The target is the putative catalytic core domain-containing protein of the MazG NTP pyrophosphohydrolase type, from Actinomycetes.

Target sequence: MELYECIRIINAWIENANGGTLAAQHDDAMRIMKISEELGEVTQAYIGFTGQNPRKGKTHTKDDVLKELADVTVTALCAIQHFTQDPTETEKVITDKIRHIMARSPEMLETH

Starting minibinder: SDDDALDDLLSLDELDDVILDLLGDFLKRLREIDKSGTPADSVAAIQKYMPKIARKANKIKSPAARAKLWRKAKEKNGPDGKKYLIMMMKF

The two are predicted to dock like this:
């Protein structure tokens, strides 16, 4: 299944609280601030992977760090999808940003 | 943390109850903000409650235990309870 269709499905499942009465602004804020919480989990996994807490030692693996980074990535994609409500537009937001980054640094293409 | 250690001593039903009580307090605050609050109040409420709720709820890992918690959240706090809890939890 295509990536952005999967993001649409995941986000639709998150939004599946029919009959709620709270203002939509709280959902917006929650989606954005969830990214910060997931980023905190990456930091904790990295600390555990490197053994920086001398009392605890190494408590995490590289795979744990990668899983947390994936959580951040999917959370951010779901937040974009929440605002666009269209997986084609969600993809465009990402691809436009990538093109912009590549256009700003022509040296980036020299390694290929 | 000390809070994580105390939670590890709870049964799943006891942990569910603690999570659902915090969630209820959060939703009550959001309903107050809807009546007379500002967007900054919404951000402050999320900053206060989301880390606490997420830390506890993310200890519940099995799909069956997670689904049970989501059903309890909907039963206790309506569709918003299930919705906001899902948004706080890890995938």
């Amino acid at each position: 299944m295509e990536l952005y269709e999967c993001i649409r499905i995941i986000n639709a499942w998150i939004e599946n609280a029919n009959g709620g009465t709270l203002a939509a602004q709280h959902d917006d804020a929650m989606r954005i601030m969830k990214i910060s919480e997931e980023l905190g989990e990456v930091t904790q996994a990295y600390i555990g992977f490197t053994g920086q807490n001398p009392r605890k030692g190494k408590t995490h693996t590289k795979d744990d760090v990668l899983k947390e980074l994936a959580d951040v990535t999917v959370t951010a994609l779901c937040a974009i999808q929440h605002f666009t409500q269209d997986p084609t537009e969600t993809e465009k937001v990402i691809t436009d940003k990538i093109r912009h980054i590549m256009a700003r640094s022509p040296e980036m293409l020299e390694t290929h | 943390s000390d809070d994580d250690a105390l939670d590890d001593l709870l049964s799943l039903d006891e942990l569910d109850d603690v999570i659902l009580d915090l969630l209820g307090d959060f939703l009550k605050r959001l309903r107050e903000i809807d009546k007379s609050g500002t967007p900054a109040d919404s951000v402050a409420a999320i900053q206060k409650y989301m880390p606490k709720i997420a830390r506890k709820a993310n200890k519940i890992k099995s799909p069956a235990a997670r689904a049970k918690l989501w059903r309890k959240a909907k039963e206790k706090n309506g569709p918003d309870g299930k919705k906001y809890l899902i948004m706080m939890m890890k995938f």

All structures and binding changes here are computed predictions, unconfirmed by measurement.

The first candidate is R31->P + I33->L, in binder helix 2, where R31 rests on target L22 and I33 on target H26. Predicted binding deteriorates sharply, so the starting design remains the incumbent, the best so far. P31 still meets L22, but L33 has no lasting contact, and binder D80 and Y84 also lose interactions. Proline may distort the helix, though either swap could be responsible.

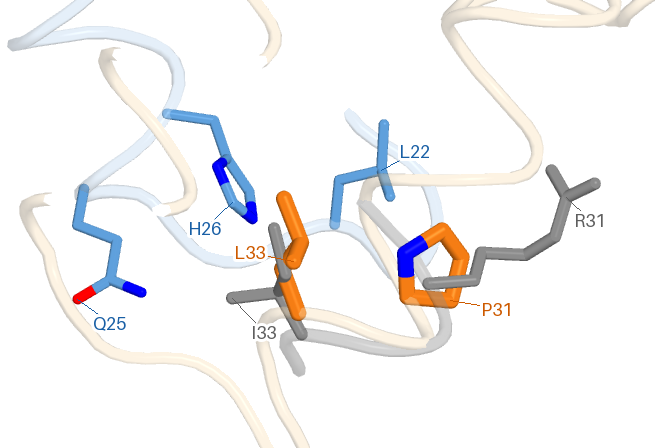
R31->P + I33->L near target L22, Q25 and H26, with old side chains gray, new ones orange and target residues blue. Only one of the repeated predictions is pictured each time, with dashes for its possible hydrogen bonds; some don't hold up in repeat predictions, and the text doesn't count them.

Next comes M87->L + K90->E. M87, in helix 5, touches target I14, D27 and M30, while K90, in the terminal loop, forms salt bridges with target E38, E68 and D71. The target is expected to be bound about as well as by the incumbent, which stays. L87 trades D27 for target R31 and a backbone hydrogen bond to target K34; E90 faces like charges. One swap may offset the other, or those bridges may matter little.

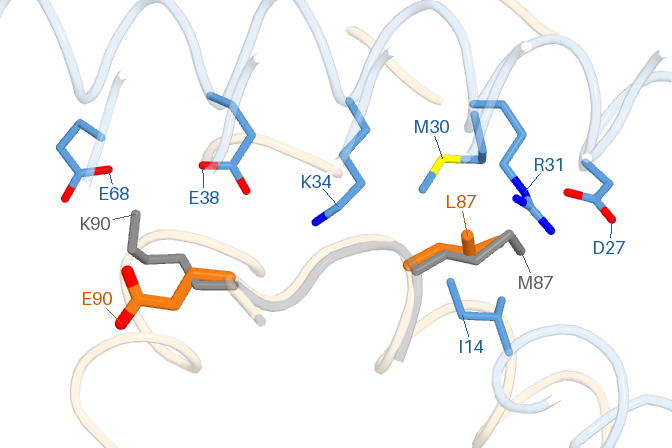
M87->L + K90->E with target I14, M30, K34, E38 and E68.

In L30->E + P39->G, the helix 2 leucine lies against target L22 and H26, and the helix 3 proline grazes target Q25. Modelled binding deteriorates greatly. E30 keeps both neighbors and hydrogen-bonds to H26, while G39 has no stable contact. A partly buried charge or a more flexible helix could explain the loss.

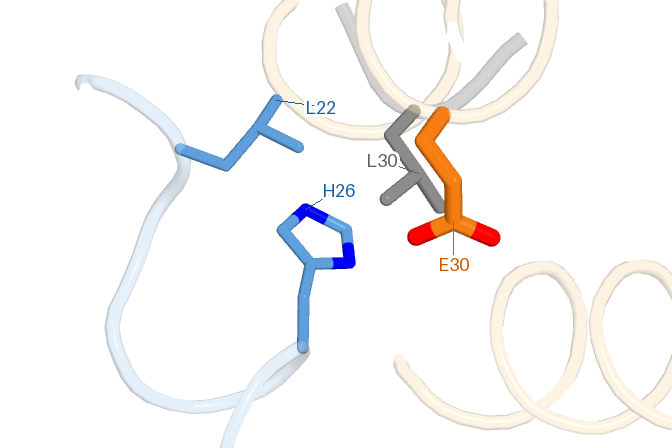
L30->E beside target L22 and H26.

M88->Y replaces a helix 5 residue that touches target M30 and hydrogen-bonds through its backbone to target K34. Next to the incumbent, this variant is predicted to bind about equally well, and it is not kept. Tyrosine retains M30 without the hydrogen bond, suggesting that bond is dispensable.

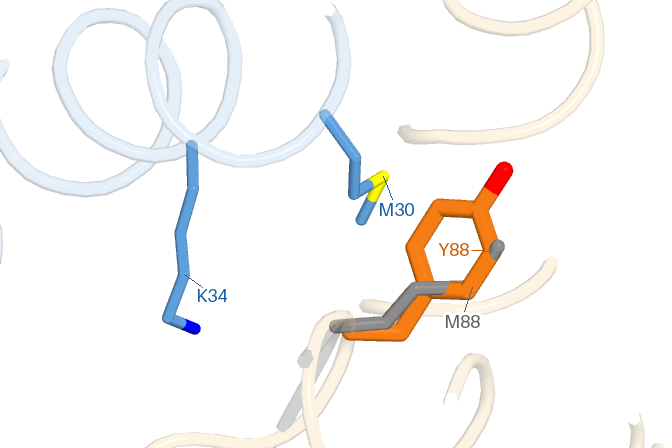
M88->Y with target M30 and K34.

P51->A changes a helix 3 proline seated against target E37. In the model, it severely impairs binding. Alanine hardly reaches E37, and binder S42, V43 and I46 each lose a contact. The proline may shape the helix so that these residues meet the target.

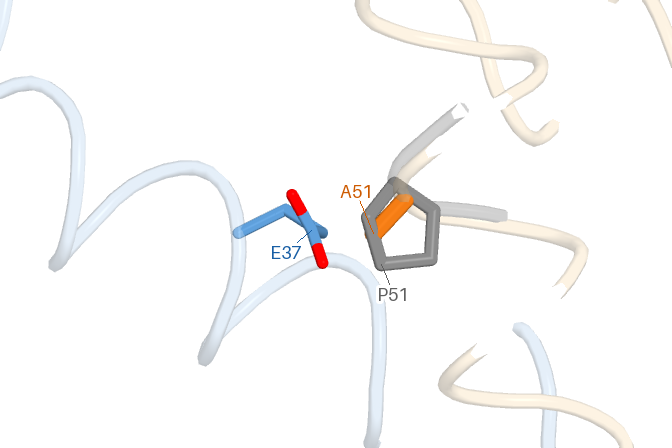
P51->A next to target E37.

D34->N alters a helix 2 residue that hydrogen-bonds to target H26 and the backbone of target A23. Of the two designs, the better predicted binder is the incumbent. Asparagine keeps those bonds and adds target T21 and L22, although binder D80 loses its bond to the L22 backbone. The negative charge may matter more than the added contacts.

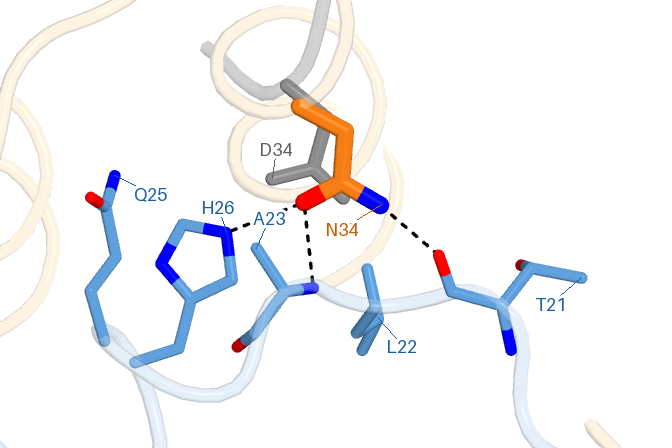
D34->N with target T21, L22, A23 and H26.

F91->D replaces the binder's terminal ring, which lies among target I10, I14, V74 and T75. Computed binding deteriorates versus the incumbent. Aspartate only brushes V74, and a small, charged group probably suits this largely nonpolar pocket poorly.

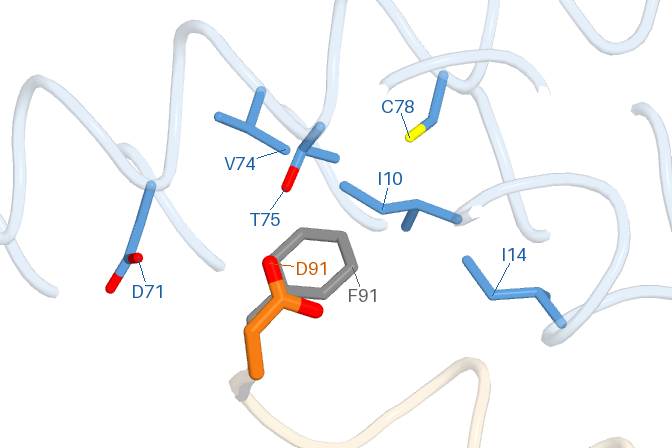
F91->D among target I10, I14, V74 and T75.

I46, in helix 3, covers target A29, M30 and M33. Following I46->H, the target is expected to be bound less well. Histidine hydrogen-bonds to the backbone of target H26 but gives up M33, as does binder V43. A polar ring seems a poor fit for this greasy surface.

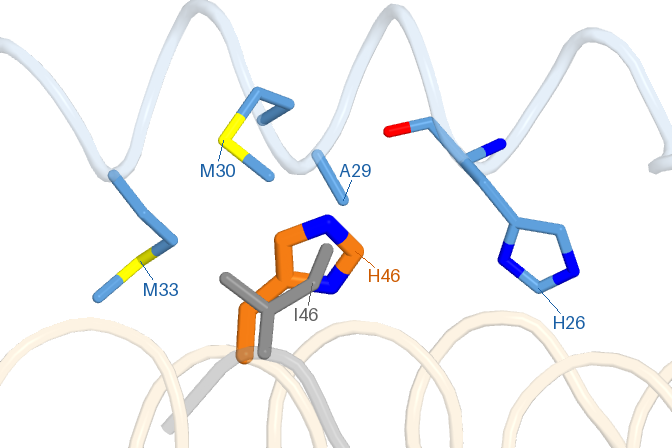
I46->H with target H26, A29, M30 and M33.

I46->T puts a smaller residue against the same A29, M30 and M33. Predicted binding deteriorates. Threonine reaches all of them, so the contacts alone do not explain the result. Both replacements are more polar than isoleucine, which suggests a need for hydrophobic bulk.

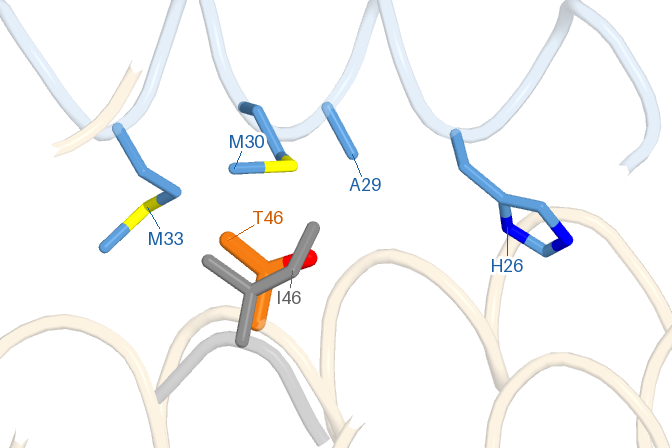
I46->T facing target A29, M30 and M33.

L30->V shortens the side chain lying on target L22 and H26. Next to the incumbent, the variant binds worse in the model. Valine retains both partners, but binder D34 and D80 lose interactions with the neighboring target loop. Leucine's reach and greater helix propensity may help organize this region.

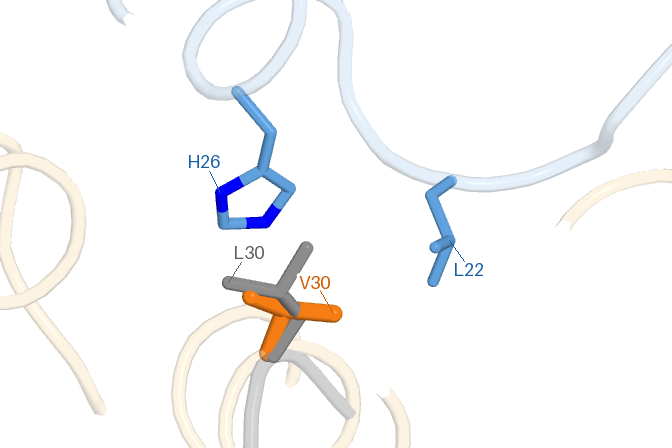
L30->V beside target L22 and H26.

S42->N enlarges a helix 3 residue that hydrogen-bonds to target H26. The swap is predicted to impair binding. Asparagine keeps that bond and adds another to the backbone of target Q25. These contacts do not account for the decline; perhaps the space favors a small residue.

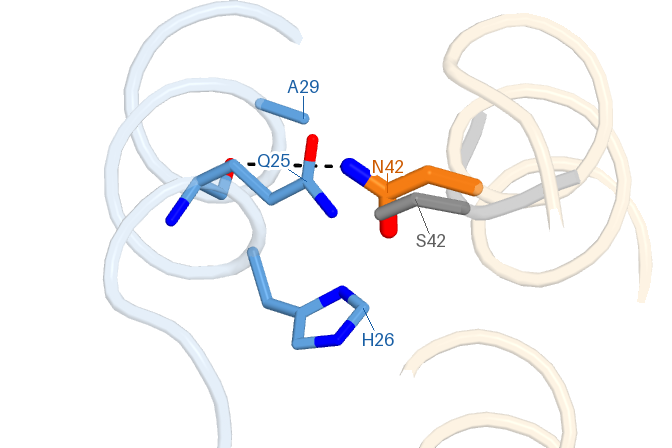
S42->N with target Q25, H26 and A29.

Y84->W exchanges the helix 5 ring resting on target L22, H26 and M30. The incumbent is the better predicted binder of the two. Tryptophan adds target D27, but binder D80 loses its hydrogen bond to the L22 backbone. The larger ring may crowd the site.

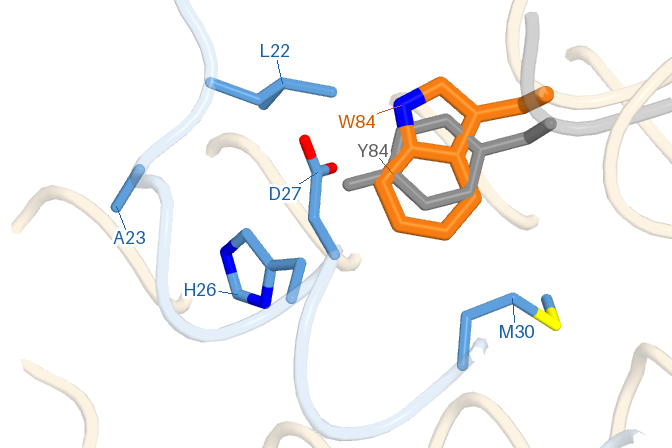
Y84->W with target L22, H26, D27 and M30.

A54->R changes a helix 3 position with no consistent target contact. Computed binding improves, and this candidate becomes the incumbent. Arginine lies along target E37 and E38 and forms salt bridges with E38 and target E41. Attraction to this acidic patch apparently outweighs repulsion from nearby target K34.

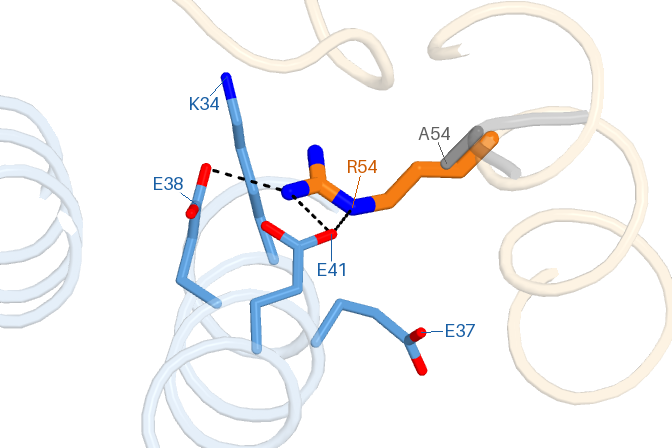
A54->R with target K34, E37, E38 and E41.

On this background, R31->E reverses the charge of the binder residue touching target L22. The target should be bound about as well as before, by prediction, and the swap is not retained. Glutamate still meets L22, so the sign of the charge seems unimportant.

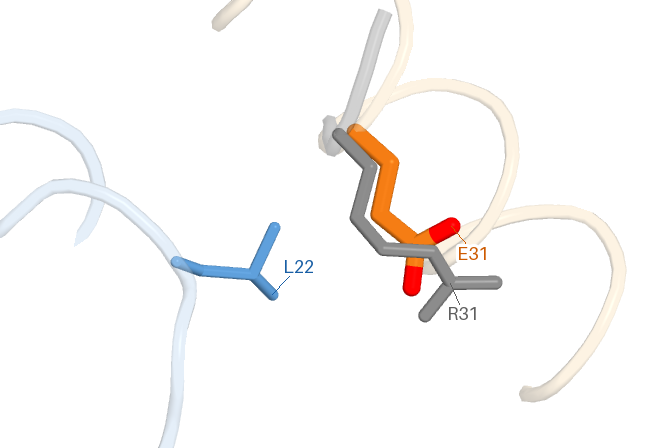
R31->E beside target L22.

M88->Y returns, with the methionine now touching only target M30. Modelled binding remains comparable, and the incumbent stays. Tyrosine again sits on M30, suggesting that either large side chain serves.

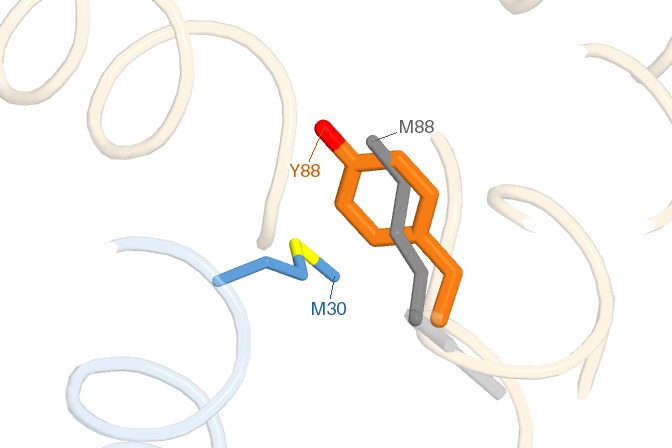
M88->Y against target M30.

F91->Y adds a hydroxyl to the ring among target I10, I14, V74 and T75. The variant is predicted to bind better and becomes the incumbent. Tyrosine keeps I14 and T75, leaves I10 and V74, and gains target K34. It may preserve aromatic packing while better suiting the pocket's polar edge, although no new hydrogen bond appears.

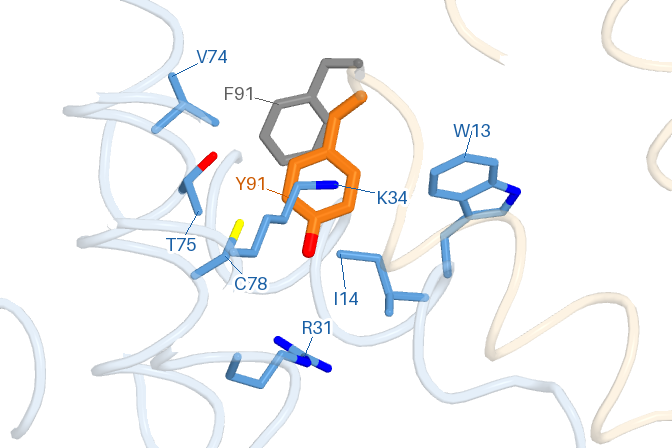
F91->Y with target I14, K34, V74 and T75.

A64->E + W70->R changes helix 4, where A64 has no regular target contact and W70 lies on target W13. The pair enhances binding in the model and is kept. E64 remains unengaged, while R70 stays on W13, possibly through a cation–pi interaction. Binder N58 gains a hydrogen bond to target E41, and binder K83 and I86 gain packing. Neither swap can be credited alone.

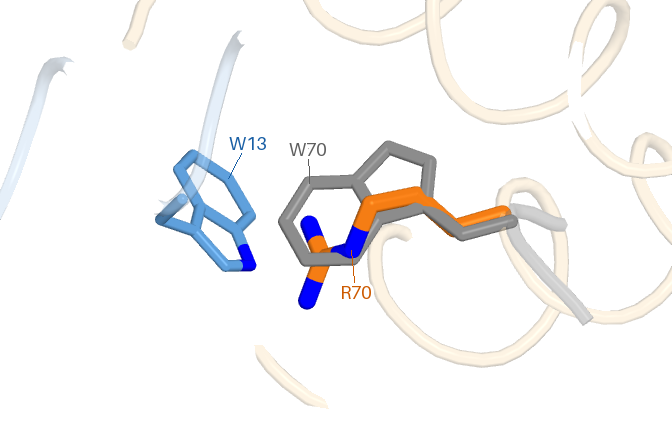
W70->R against target W13.

The best design overall carries A54->R + A64->E + W70->R + F91->Y. It is predicted to bind far better than the start, with a confidently modelled interface.

Final sequence: SDDDALDDLLSLDELDDVILDLLGDFLKRLREIDKSGTPADSVAAIQKYMPKIRRKANKIKSPEARAKLRRKAKEKNGPDGKKYLIMMMKY

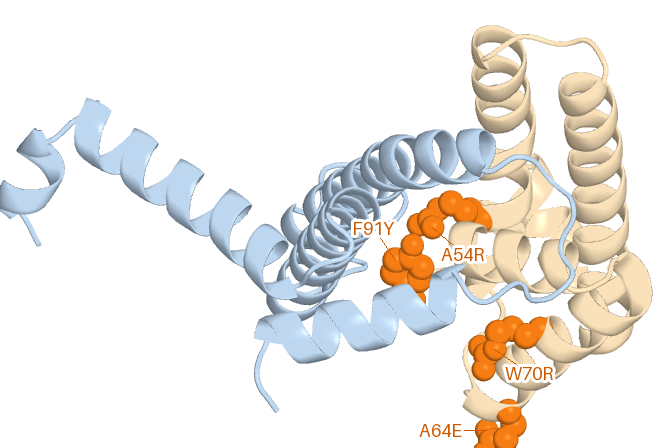
The final complex, with the target pale blue, the binder pale orange and side chains that differ from the start as orange spheres.

The predictions favor nonpolar cover for target A29, M30 and M33, supplied by binder I46 and neighbors such as M50, with P51 retained. Around target L22 and H26, they favor binder L30, Y84, a small S42 and a charged D34. Target E38 and E41 suit a long positive side chain at binder position 54, and the pocket by target I14 and T75 suits an aromatic at binder position 91, preferably tyrosine. Binder R70 on target W13 is supported only together with E64, while binder positions 31 and 88 tolerate some variation.

The predictions argue against polar replacements at binder position 46, aspartate at 91, a shorter residue at 30 and bulkier ones at 42 or 84. Adding or removing helix prolines also calls for caution, and an extra hydrogen bond is no guarantee of better predicted binding.